Scientist: How does an antibody grip a site where greasy and aromatic side chains mingle with charged ones, across both helices and loops? The target is a bacterial Fido domain-containing protein.

Its sequence: MPPFEGGLAMFLIGAYFQFFFDGNKHTSRHMMNGWLMRHGYNPISIPAARALDFNSKMVRFYHSKDANEMMAFLAECYTL

The starting antibody Fv: VH: QVQLVQSGAEVKKPGASVKVSCKASGYTDTTHTTNWVRQATGQGLEWMGWILSTIGVTGYAQKFQGRVTMTRNTSISTAYMELSSLRSEDTAVYYCARRDARQRGRILPYWGQGTTVTVSS VL: QSVLTQPPSVSAAPGQKVTISCSGSSSNFGNNPVSWYQQLPGTAPKLLIYDNSNRASGIPDRFSGSKSGTSATLGITGLQTGDEADYYCGTHLLGGTIEIVFGGGTKLTVL

Predicted complex (target, then binder):
């Protein structure tokens, strides 16, 4: 898996664990951005205007374990 | 140095579709976006959307939702833009523009030469 | 209609300085970075300035950029006849999707 896509997957896997154990995603977001920056990419920020969309997509990911929708969302939020 | 070469000019009738290609040569990052921008004669630049090279995720400008499809074939370093239900106001030069994922900012540093699409009856 | 407003044309003599403005609203321009593109007649656009004030690779220092509030400015000093072109500002909009938008363009004539 390429480094960019690997960073996004790392976030989603980590967020899945944190949701079931402590209910927050801050550590996984920092790990993703640290990984991206180590590979020469910019960090991902989720704009406030997209927060409801992010949360609803994350809930769907938690229940389905299908990462496709969230991978697309994170790529869109990357500074394109 | 990255070079983007687009397919040749097209003449289409209203209601038809057009598919423009954009082939990259030279060194590029594996992860990049190809953006499509059009320009009618004597008019400004109009962004249409982007496609991510690796997983094929797209984002379309609202104006073109439902009429535009962006695809790519990574094995031949080629991106495609297809616009359907053509009408006379779609007559324009269509540019591909590329941003490697490691580049800072939402910028378009690499541009193809443009493809003229003429829609006339 | 463009959400970013540029004057339709500007002109000056060779060797002089011009500025080209680009303005928007707080909702569509605010804190978002501005880029500038040059389009010579019959050619594709070329990136000049990004992140408000950074010159792209190979762009001479007589091109400069700045942004304050809802207004951005491209400055060109030491005008040359080869600078006759259309100039576009660009930024991004944050909404349901993220979109790139351009100003309407400014035709620079060197007299």
């Amino acid at each position: 898996m390429p480094p960019f896509e690997g960073g996004l997957a790392m976030f989603l896997i980590g967020a899945y664990f944190q949701f079931f154990f402590d209910g927050n995603k801050h550590t996984s977001r920092h790990m993703m951005n640290g990984w991206l920056m180590r590979h020469g990419y910019n960090p991902i920020s989720i704009p406030a205007a997209r927060a409801l969309d992010f949360n609803s997509k994350m809930v769907r990911f938690y229940h389905s374990k299908d990462a496709n929708e969230m991978m697309a969302f994170l790529a869109e939020c990357y500074t394109l | 140095q990255v070079q983007l070469v687009q397919s040749g000019a097209e003449v289409k009738k209203p209601g038809a579709s057009v598919k423009v290609s954009c082939k990259a040569s030279g060194y590029t990052d594996t992860t990049h976006t190809t953006n499509w921008v059009r320009q009618a004669t004597g008019q400004g630049l109009e962004w249409m959307g982007w496609i991510l090279s690796t997983i094929g995720v797209t984002g379309y400008a609202q104006k073109f939702q439902g009429r535009v499809t962006m695809t790519r074939n990574t094995s031949i370093s080629t991106a495609y833009m297809e616009l359907s239900s053509l009408r006379s106001e779609d007559t324009a030069v269509y540019y591909c523009a590329r941003r490697d994922a490691r580049q800072r900012g939402r910028i378009l540093p690499y541009w193809g030469q443009g493809t003229t699409v003429t829609v006339s009856s | 209609q463009s959400v970013l407003t540029q004057p339709p044309s500007v002109s000056a003599a060779p060797g002089q300085k011009v500025t080209i403005s680009c303005s928007g609203s707080s909702s569509n321009f605010g804190n978002n970075p501005v880029s500038w593109y040059q389009q010579l007649p019959g050619t594709a656009p070329k990136l000049l300035i990004y992140d408000n004030s950074n010159r792209a690779s190979g762009i001479p220092d007589r091109f400069s950029g700045s942004k304050s509030g809802t207004s951005a400015t491209l400055g060109i000093t030491g005008l040359q006849t080869g600078d006759e072109a259309d100039y576009y500002c660009g930024t991004h909009l944050l909404g349901g999707t993220i979109e790139i938008v351009f100003g309407g363009g400014t035709k620079l004539t060197v007299l």

Colleague: It has to cover nonpolar surface while giving buried polar groups hydrogen-bond partners. All structures and binding outcomes here are computed estimates, not measurements. H: and L: mark the antibody's heavy and light chains, target residues have no prefix, and numbering is sequential along each chain. The template is the best design so far.

Scientist: The start has no reliable pose, so its contacts are unknown. Gain, loss or no change from H:T31S, H:T54N and H:Q103R, one in each heavy-chain CDR?

Colleague: A predicted loss. This design has no reliable pose either, so contacts cannot explain it.

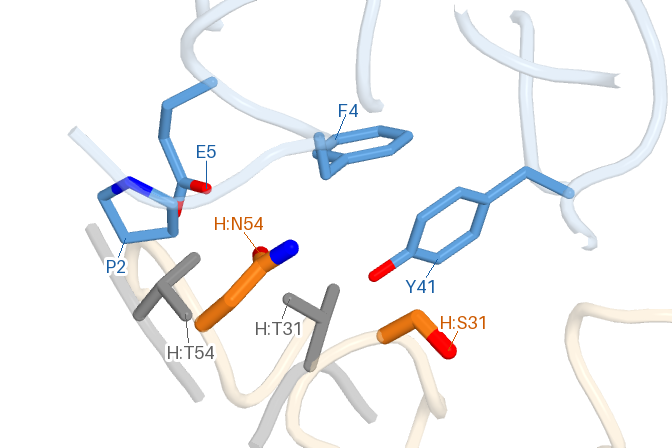
H:T54N and H:T31S near Pro2, Phe4, Glu5 and Tyr41, with old side chains gray, new ones orange and target residues blue. Here and below, any dashes link polar atoms that lie close in one sampled model; only those that persist from model to model count as bonds in the text.

Scientist: Is the version with H:G105P, in CDR-H3, a better binder than the template?

Colleague: No, it is predicted to be poorer. Proline restricts the backbone, but with neither design placed confidently, the cause stays open.

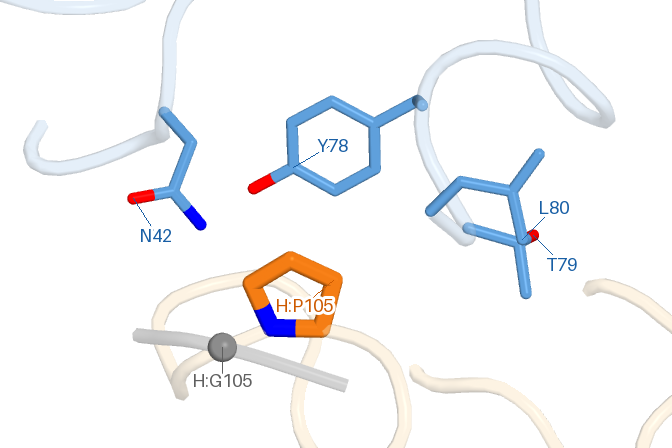
H:G105P with Asn42, Tyr78, Thr79 and Leu80.

Scientist: Still without known contacts, would H:A101L and H:R106K in CDR-H3, plus L:L94I in CDR-L3, be a step backward?

Colleague: No, a predicted step forward, and this becomes the template. A pose emerges in which H:Leu101 lies against Phe4, Tyr41 and Tyr78, its backbone hydrogen-bonding to Tyr78. L:Ile94 meets Pro47, Arg50 and Leu80, while H:Lys106 has no steady partner. Leucine plausibly suits that aromatic cluster, though this design cannot apportion the credit.

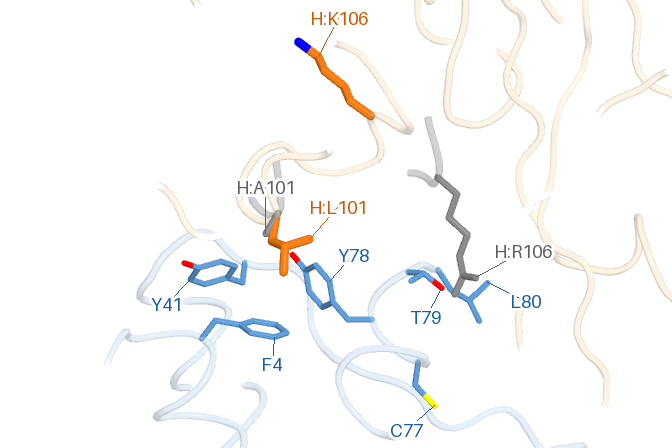
H:A101L and H:R106K with Phe4, Tyr41 and Cys77 through Leu80.

Scientist: H:Thr31 now touches Phe4 and Tyr41, and H:Gln103 holds nothing steadily. Do H:T31S and H:Q103R make the antibody stick better?

Colleague: Yes, predicted binding improves, and both are kept. H:Ser31 stays against Phe4 and hydrogen-bonds to Glu5. H:Arg103 reaches Met37, Tyr41 and Asn42, with backbone hydrogen bonds to Gly40 and Asn42. H:Leu52 gains Glu5, although H:Arg102 loses its bond to Tyr41 and L:Ile94 leaves Arg50. The new polar contacts may outweigh those losses, and either substitution could be responsible.

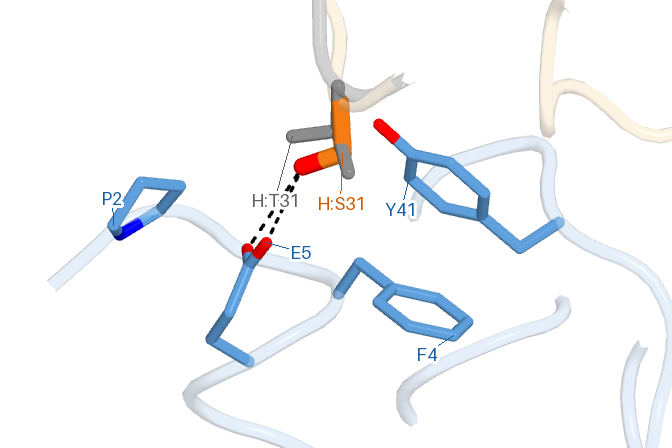
H:T31S beside Pro2, Phe4, Glu5 and Tyr41.

Scientist: In CDR-H2, H:Trp50 covers Ala75 and Glu76, and H:Leu52 covers Phe4 and Glu5. H:Leu101 sits in the aromatic cluster. Gain, loss or no change from H:W50Y, H:L52T and H:L101H?

Colleague: A large predicted loss, with no dependable pose left. Each substitution makes a nonpolar contact residue smaller or more polar, which probably weakens the packing, but their effects cannot be separated.

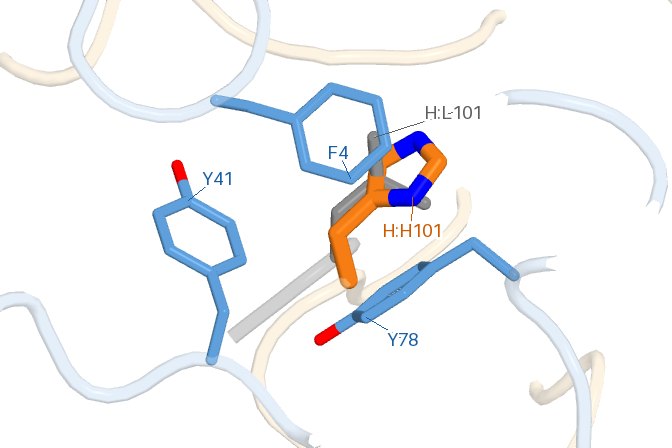
H:L101H among Phe4, Tyr41 and Tyr78.

Scientist: H:Asp29 in CDR-H1 has no steady contact, and H:Val57 in CDR-H2 rests on Ala72. Do H:D29F and H:V57L give a better binder?

Colleague: No, a far poorer one in the prediction, and its placement becomes uncertain. Leucine may be too long beside the Ala72 helix, or phenylalanine may disturb CDR-H1.

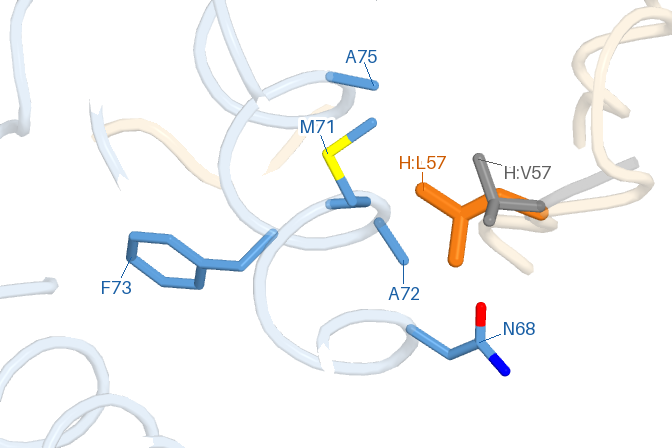
H:V57L laid onto the template's pose, near Asn68, Met71, Ala72 and Ala75.

Scientist: H:Ser31 touches Phe4 and bonds to Glu5. Would H:S31R be a step backward?

Colleague: Yes, modelled binding worsens. Rather than pairing with Glu5, arginine bonds to the Gly40 backbone and lies against Gly40 and Tyr41. The pose shifts, and CDR-H2 trades contacts with Pro2, Glu5 and Ala75 for Tyr78 and Thr79. A short side chain seems to fit the original arrangement better.

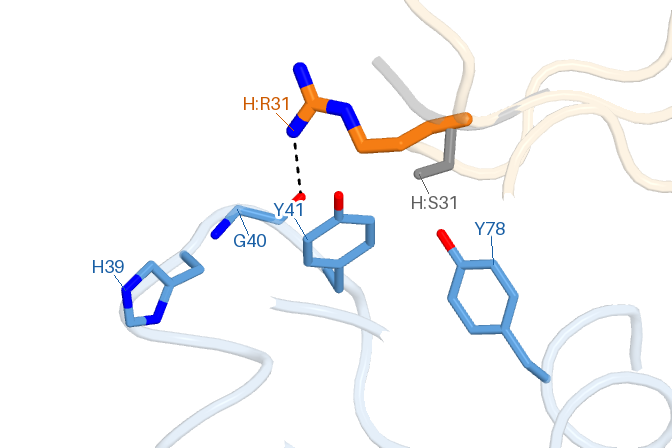
H:S31R near His39, Gly40, Tyr41 and Tyr78, with the template laid onto the new pose.

Scientist: L:Ile94 touches Pro47 and Leu80. Does reverting it with L:I94L make the antibody stick better?

Colleague: No, predicted binding gets worse. Leucine makes no lasting contact, and L:Ile98 loses its backbone bond to Glu76, though H:Ile107 picks up Leu80. These side chains are isomers, so shape is the likely cause, with isoleucine branching closer to the backbone.

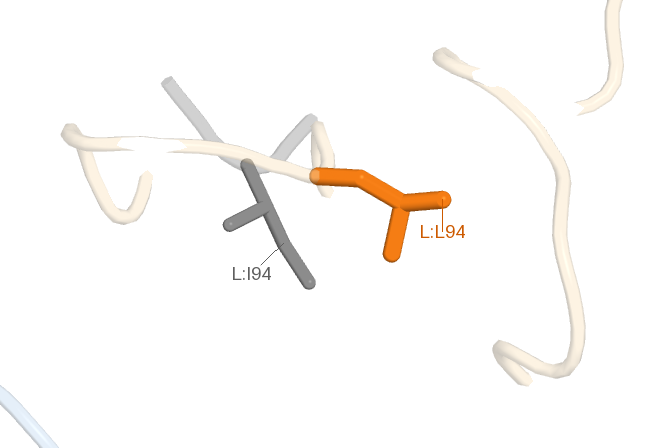
L:I94L with the template laid onto the new pose and no target residue near enough to draw.

Scientist: H:Thr54 contacts Pro2 and Glu5 and hydrogen-bonds to the latter. Gain, loss or no change from H:T54N?

Colleague: A large predicted gain, giving a new template. Asparagine keeps the same partners, so local contacts do not explain it. Elsewhere, H:Val57 gains Met71 and H:Arg99 bonds to the backbones of Tyr78 and Leu80, while L:His92 and L:Ile98 release Leu80. Perhaps the longer amide lets the whole interface settle. The template now holds all the substitutions that together hurt the start, so their background matters.

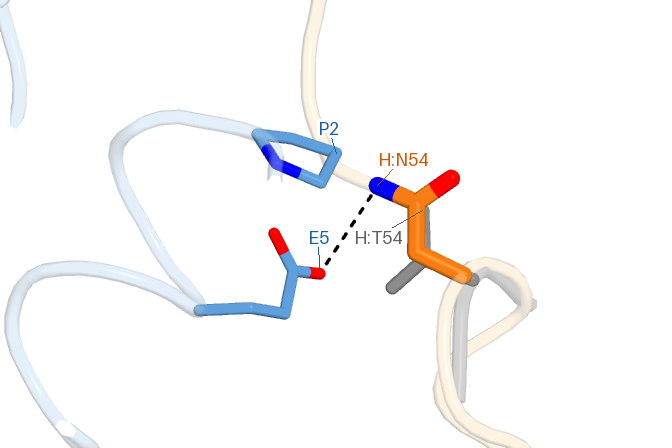
H:T54N beside Pro2 and Glu5.

Scientist: Besides those backbone bonds, H:Arg99 leans on Tyr78. L:His92 touches Thr79 and bonds to its backbone. Is the design with H:R99H and L:H92K a better binder?

Colleague: No, it is predicted to be far poorer. H:His99 only grazes Thr79 and Leu80, and L:Lys92 rests on Leu80. Neither keeps its predecessor's hydrogen bonding, which probably loosens the hold on the target's C-terminal tail.

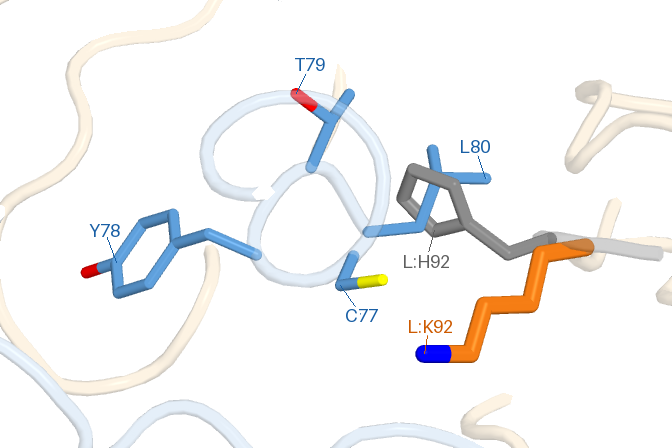
L:H92K with Cys77, Tyr78, Thr79 and Leu80.

Scientist: H:Thr30 just brushes Tyr41, and H:Val57 sits on Met71 and Ala72. Would H:T30Y with H:V57F set us back?

Colleague: Yes, computed binding worsens greatly. H:Tyr30 still only brushes Tyr41. H:Phe57 adds Asn68, but H:Ile55 loses Met71, H:Arg99 its bond to Leu80, and L:Ile98 its contact with Pro47. The ring may wedge the surfaces apart, though H:Tyr30 could share the blame.

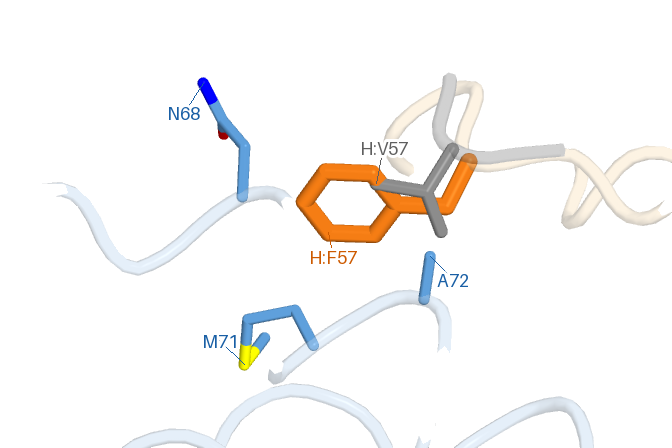
H:V57F against Asn68, Met71 and Ala72.

Scientist: H:Asn54 holds Pro2 and Glu5, and L:His92 holds Thr79. Do H:N54G and L:H92R make the antibody stick better?

Colleague: No, predicted binding is much worse. Glycine keeps only a backbone bond to Glu5. L:Arg92 bonds to the Leu80 backbone, and H:Trp47, H:Trp50 and L:Ile98 gather around that residue, but H:Arg99 loses its bonds to the tail. The extra packing apparently cannot repay what is lost there and at Pro2.

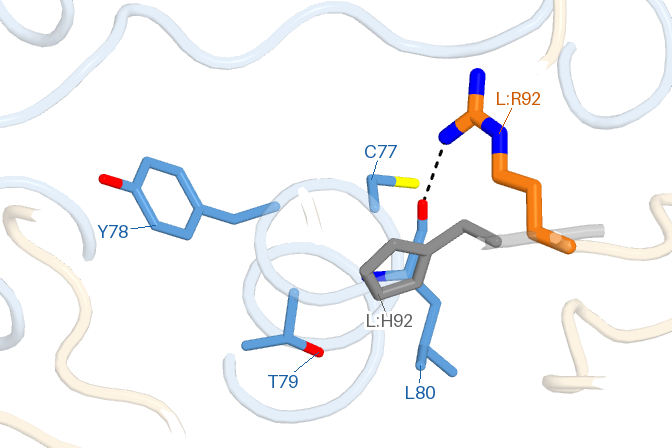
L:H92R beside Cys77 through Leu80.

Scientist: H:Leu101 lies among Phe4, Tyr41 and Tyr78, while H:Arg103 by now scarcely reaches Asn42. Gain, loss or no change from H:L101K and H:R103N?

Colleague: A large predicted loss, without a trustworthy pose. Burying lysine's charge among aromatic rings is the likelier cause, although it is not tested alone.

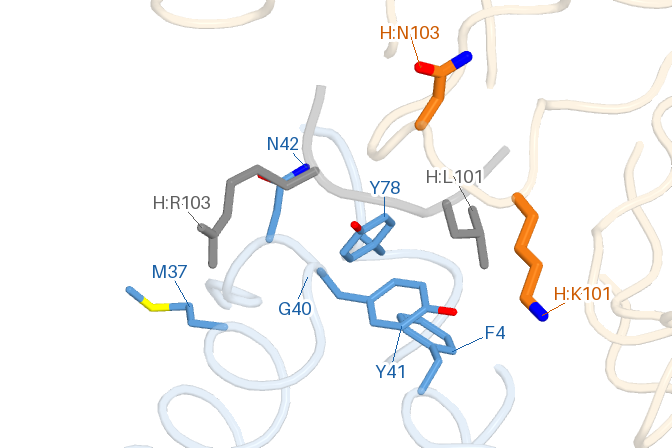
H:L101K and H:R103N laid onto the template's pose, near Phe4, Tyr41, Asn42 and Tyr78.

Scientist: Back to H:Val57, on Met71 and Ala72. Does H:V57M alone make a better binder?

Colleague: No, a far poorer one by prediction, and no clear pose remains. Methionine is also nonpolar, so this suggests limited room against the helix, consistent with the leucine and phenylalanine designs.

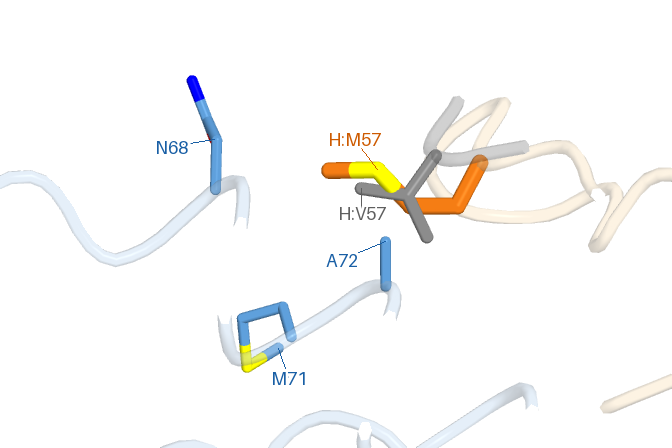
H:V57M with Asn68, Met71 and Ala72.

Scientist: H:Asn54 contacts Pro2 and Glu5, H:Ile55 spans Glu5 and Met71, and H:Arg103 skims Asn42. Would H:N54G, H:I55L and H:R103N be a step backward?

Colleague: Yes, expected binding falls sharply. H:Leu55 and H:Asn103 keep the old contacts, but H:Gly54 hardly reaches Glu5. H:Ser31 loses Phe4, Glu5 and its backbone bond to Tyr41, although it and H:Arg102 form new bonds to Tyr41. Both designs containing H:Gly54 fare badly, which points to the missing amide without isolating it.

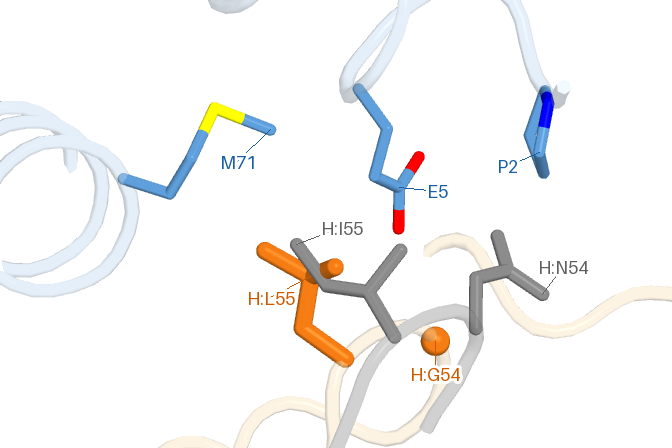
H:I55L and H:N54G near Pro2, Glu5 and Met71.

Scientist: L:Pro33 in CDR-L1 rests against Leu80. Does L:P33N make the antibody stick better?

Colleague: No, modelled binding weakens. Asparagine finds no stable partner, and L:Ile98 loses Pro47. Proline's rigid, nonpolar ring probably suits Leu80 better than an amide does.

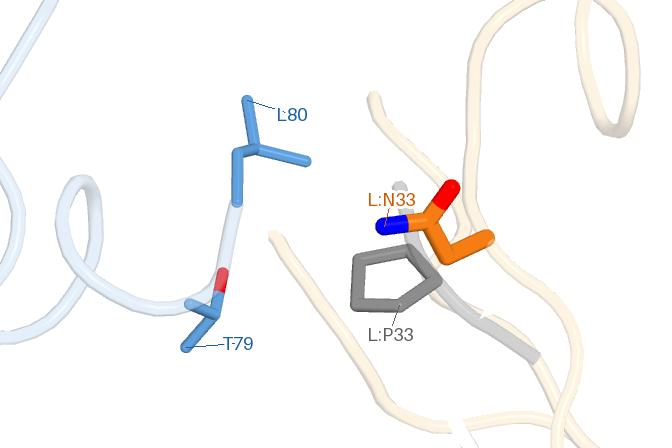
L:P33N near Thr79 and Leu80.

Scientist: Which design is best overall?

Colleague: The one carrying H:T31S, H:T54N, H:A101L, H:Q103R, H:R106K and L:L94I. It has a confidently modelled interface and is predicted to bind far better than the start.

Its sequence: VH: QVQLVQSGAEVKKPGASVKVSCKASGYTDTSHTTNWVRQATGQGLEWMGWILSNIGVTGYAQKFQGRVTMTRNTSISTAYMELSSLRSEDTAVYYCARRDLRRRGKILPYWGQGTTVTVSS VL: QSVLTQPPSVSAAPGQKVTISCSGSSSNFGNNPVSWYQQLPGTAPKLLIYDNSNRASGIPDRFSGSKSGTSATLGITGLQTGDEADYYCGTHLIGGTIEIVFGGGTKLTVL

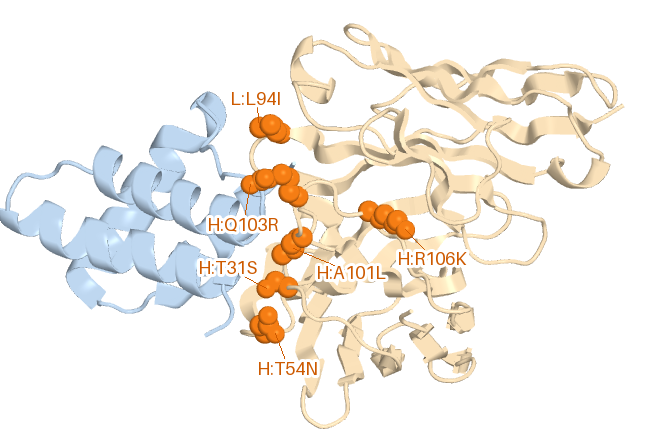
The final complex, with the target pale blue, the antibody pale orange and side chains that differ from the start as orange spheres.

Scientist: So what does this target want from a binder?

Colleague: The predictions favor nonpolar packing of the right shape: H:Leu101 among Phe4, Tyr41 and Tyr78, H:Leu52 on Phe4, H:Trp50 over Ala75 and Glu76, and compact H:Val57 against Met71 and Ala72. On the light chain, they favor beta-branched L:Ile94 at Pro47 and L:Pro33 at Leu80.

They also favor well-placed hydrogen-bond donors. Short, neutral H:Ser31 and H:Asn54 serve Glu5, while H:Arg99 and L:His92 hold the backbone from Tyr78 to Leu80.

Single substitutions argue against a longer side chain at H:57, arginine at H:31, leucine at L:94 and asparagine at L:33. Combined ones suggest, less firmly, avoiding polar or charged residues at H:101, glycine at H:54, and any added packing that costs the hydrogen bonds to the target's tail.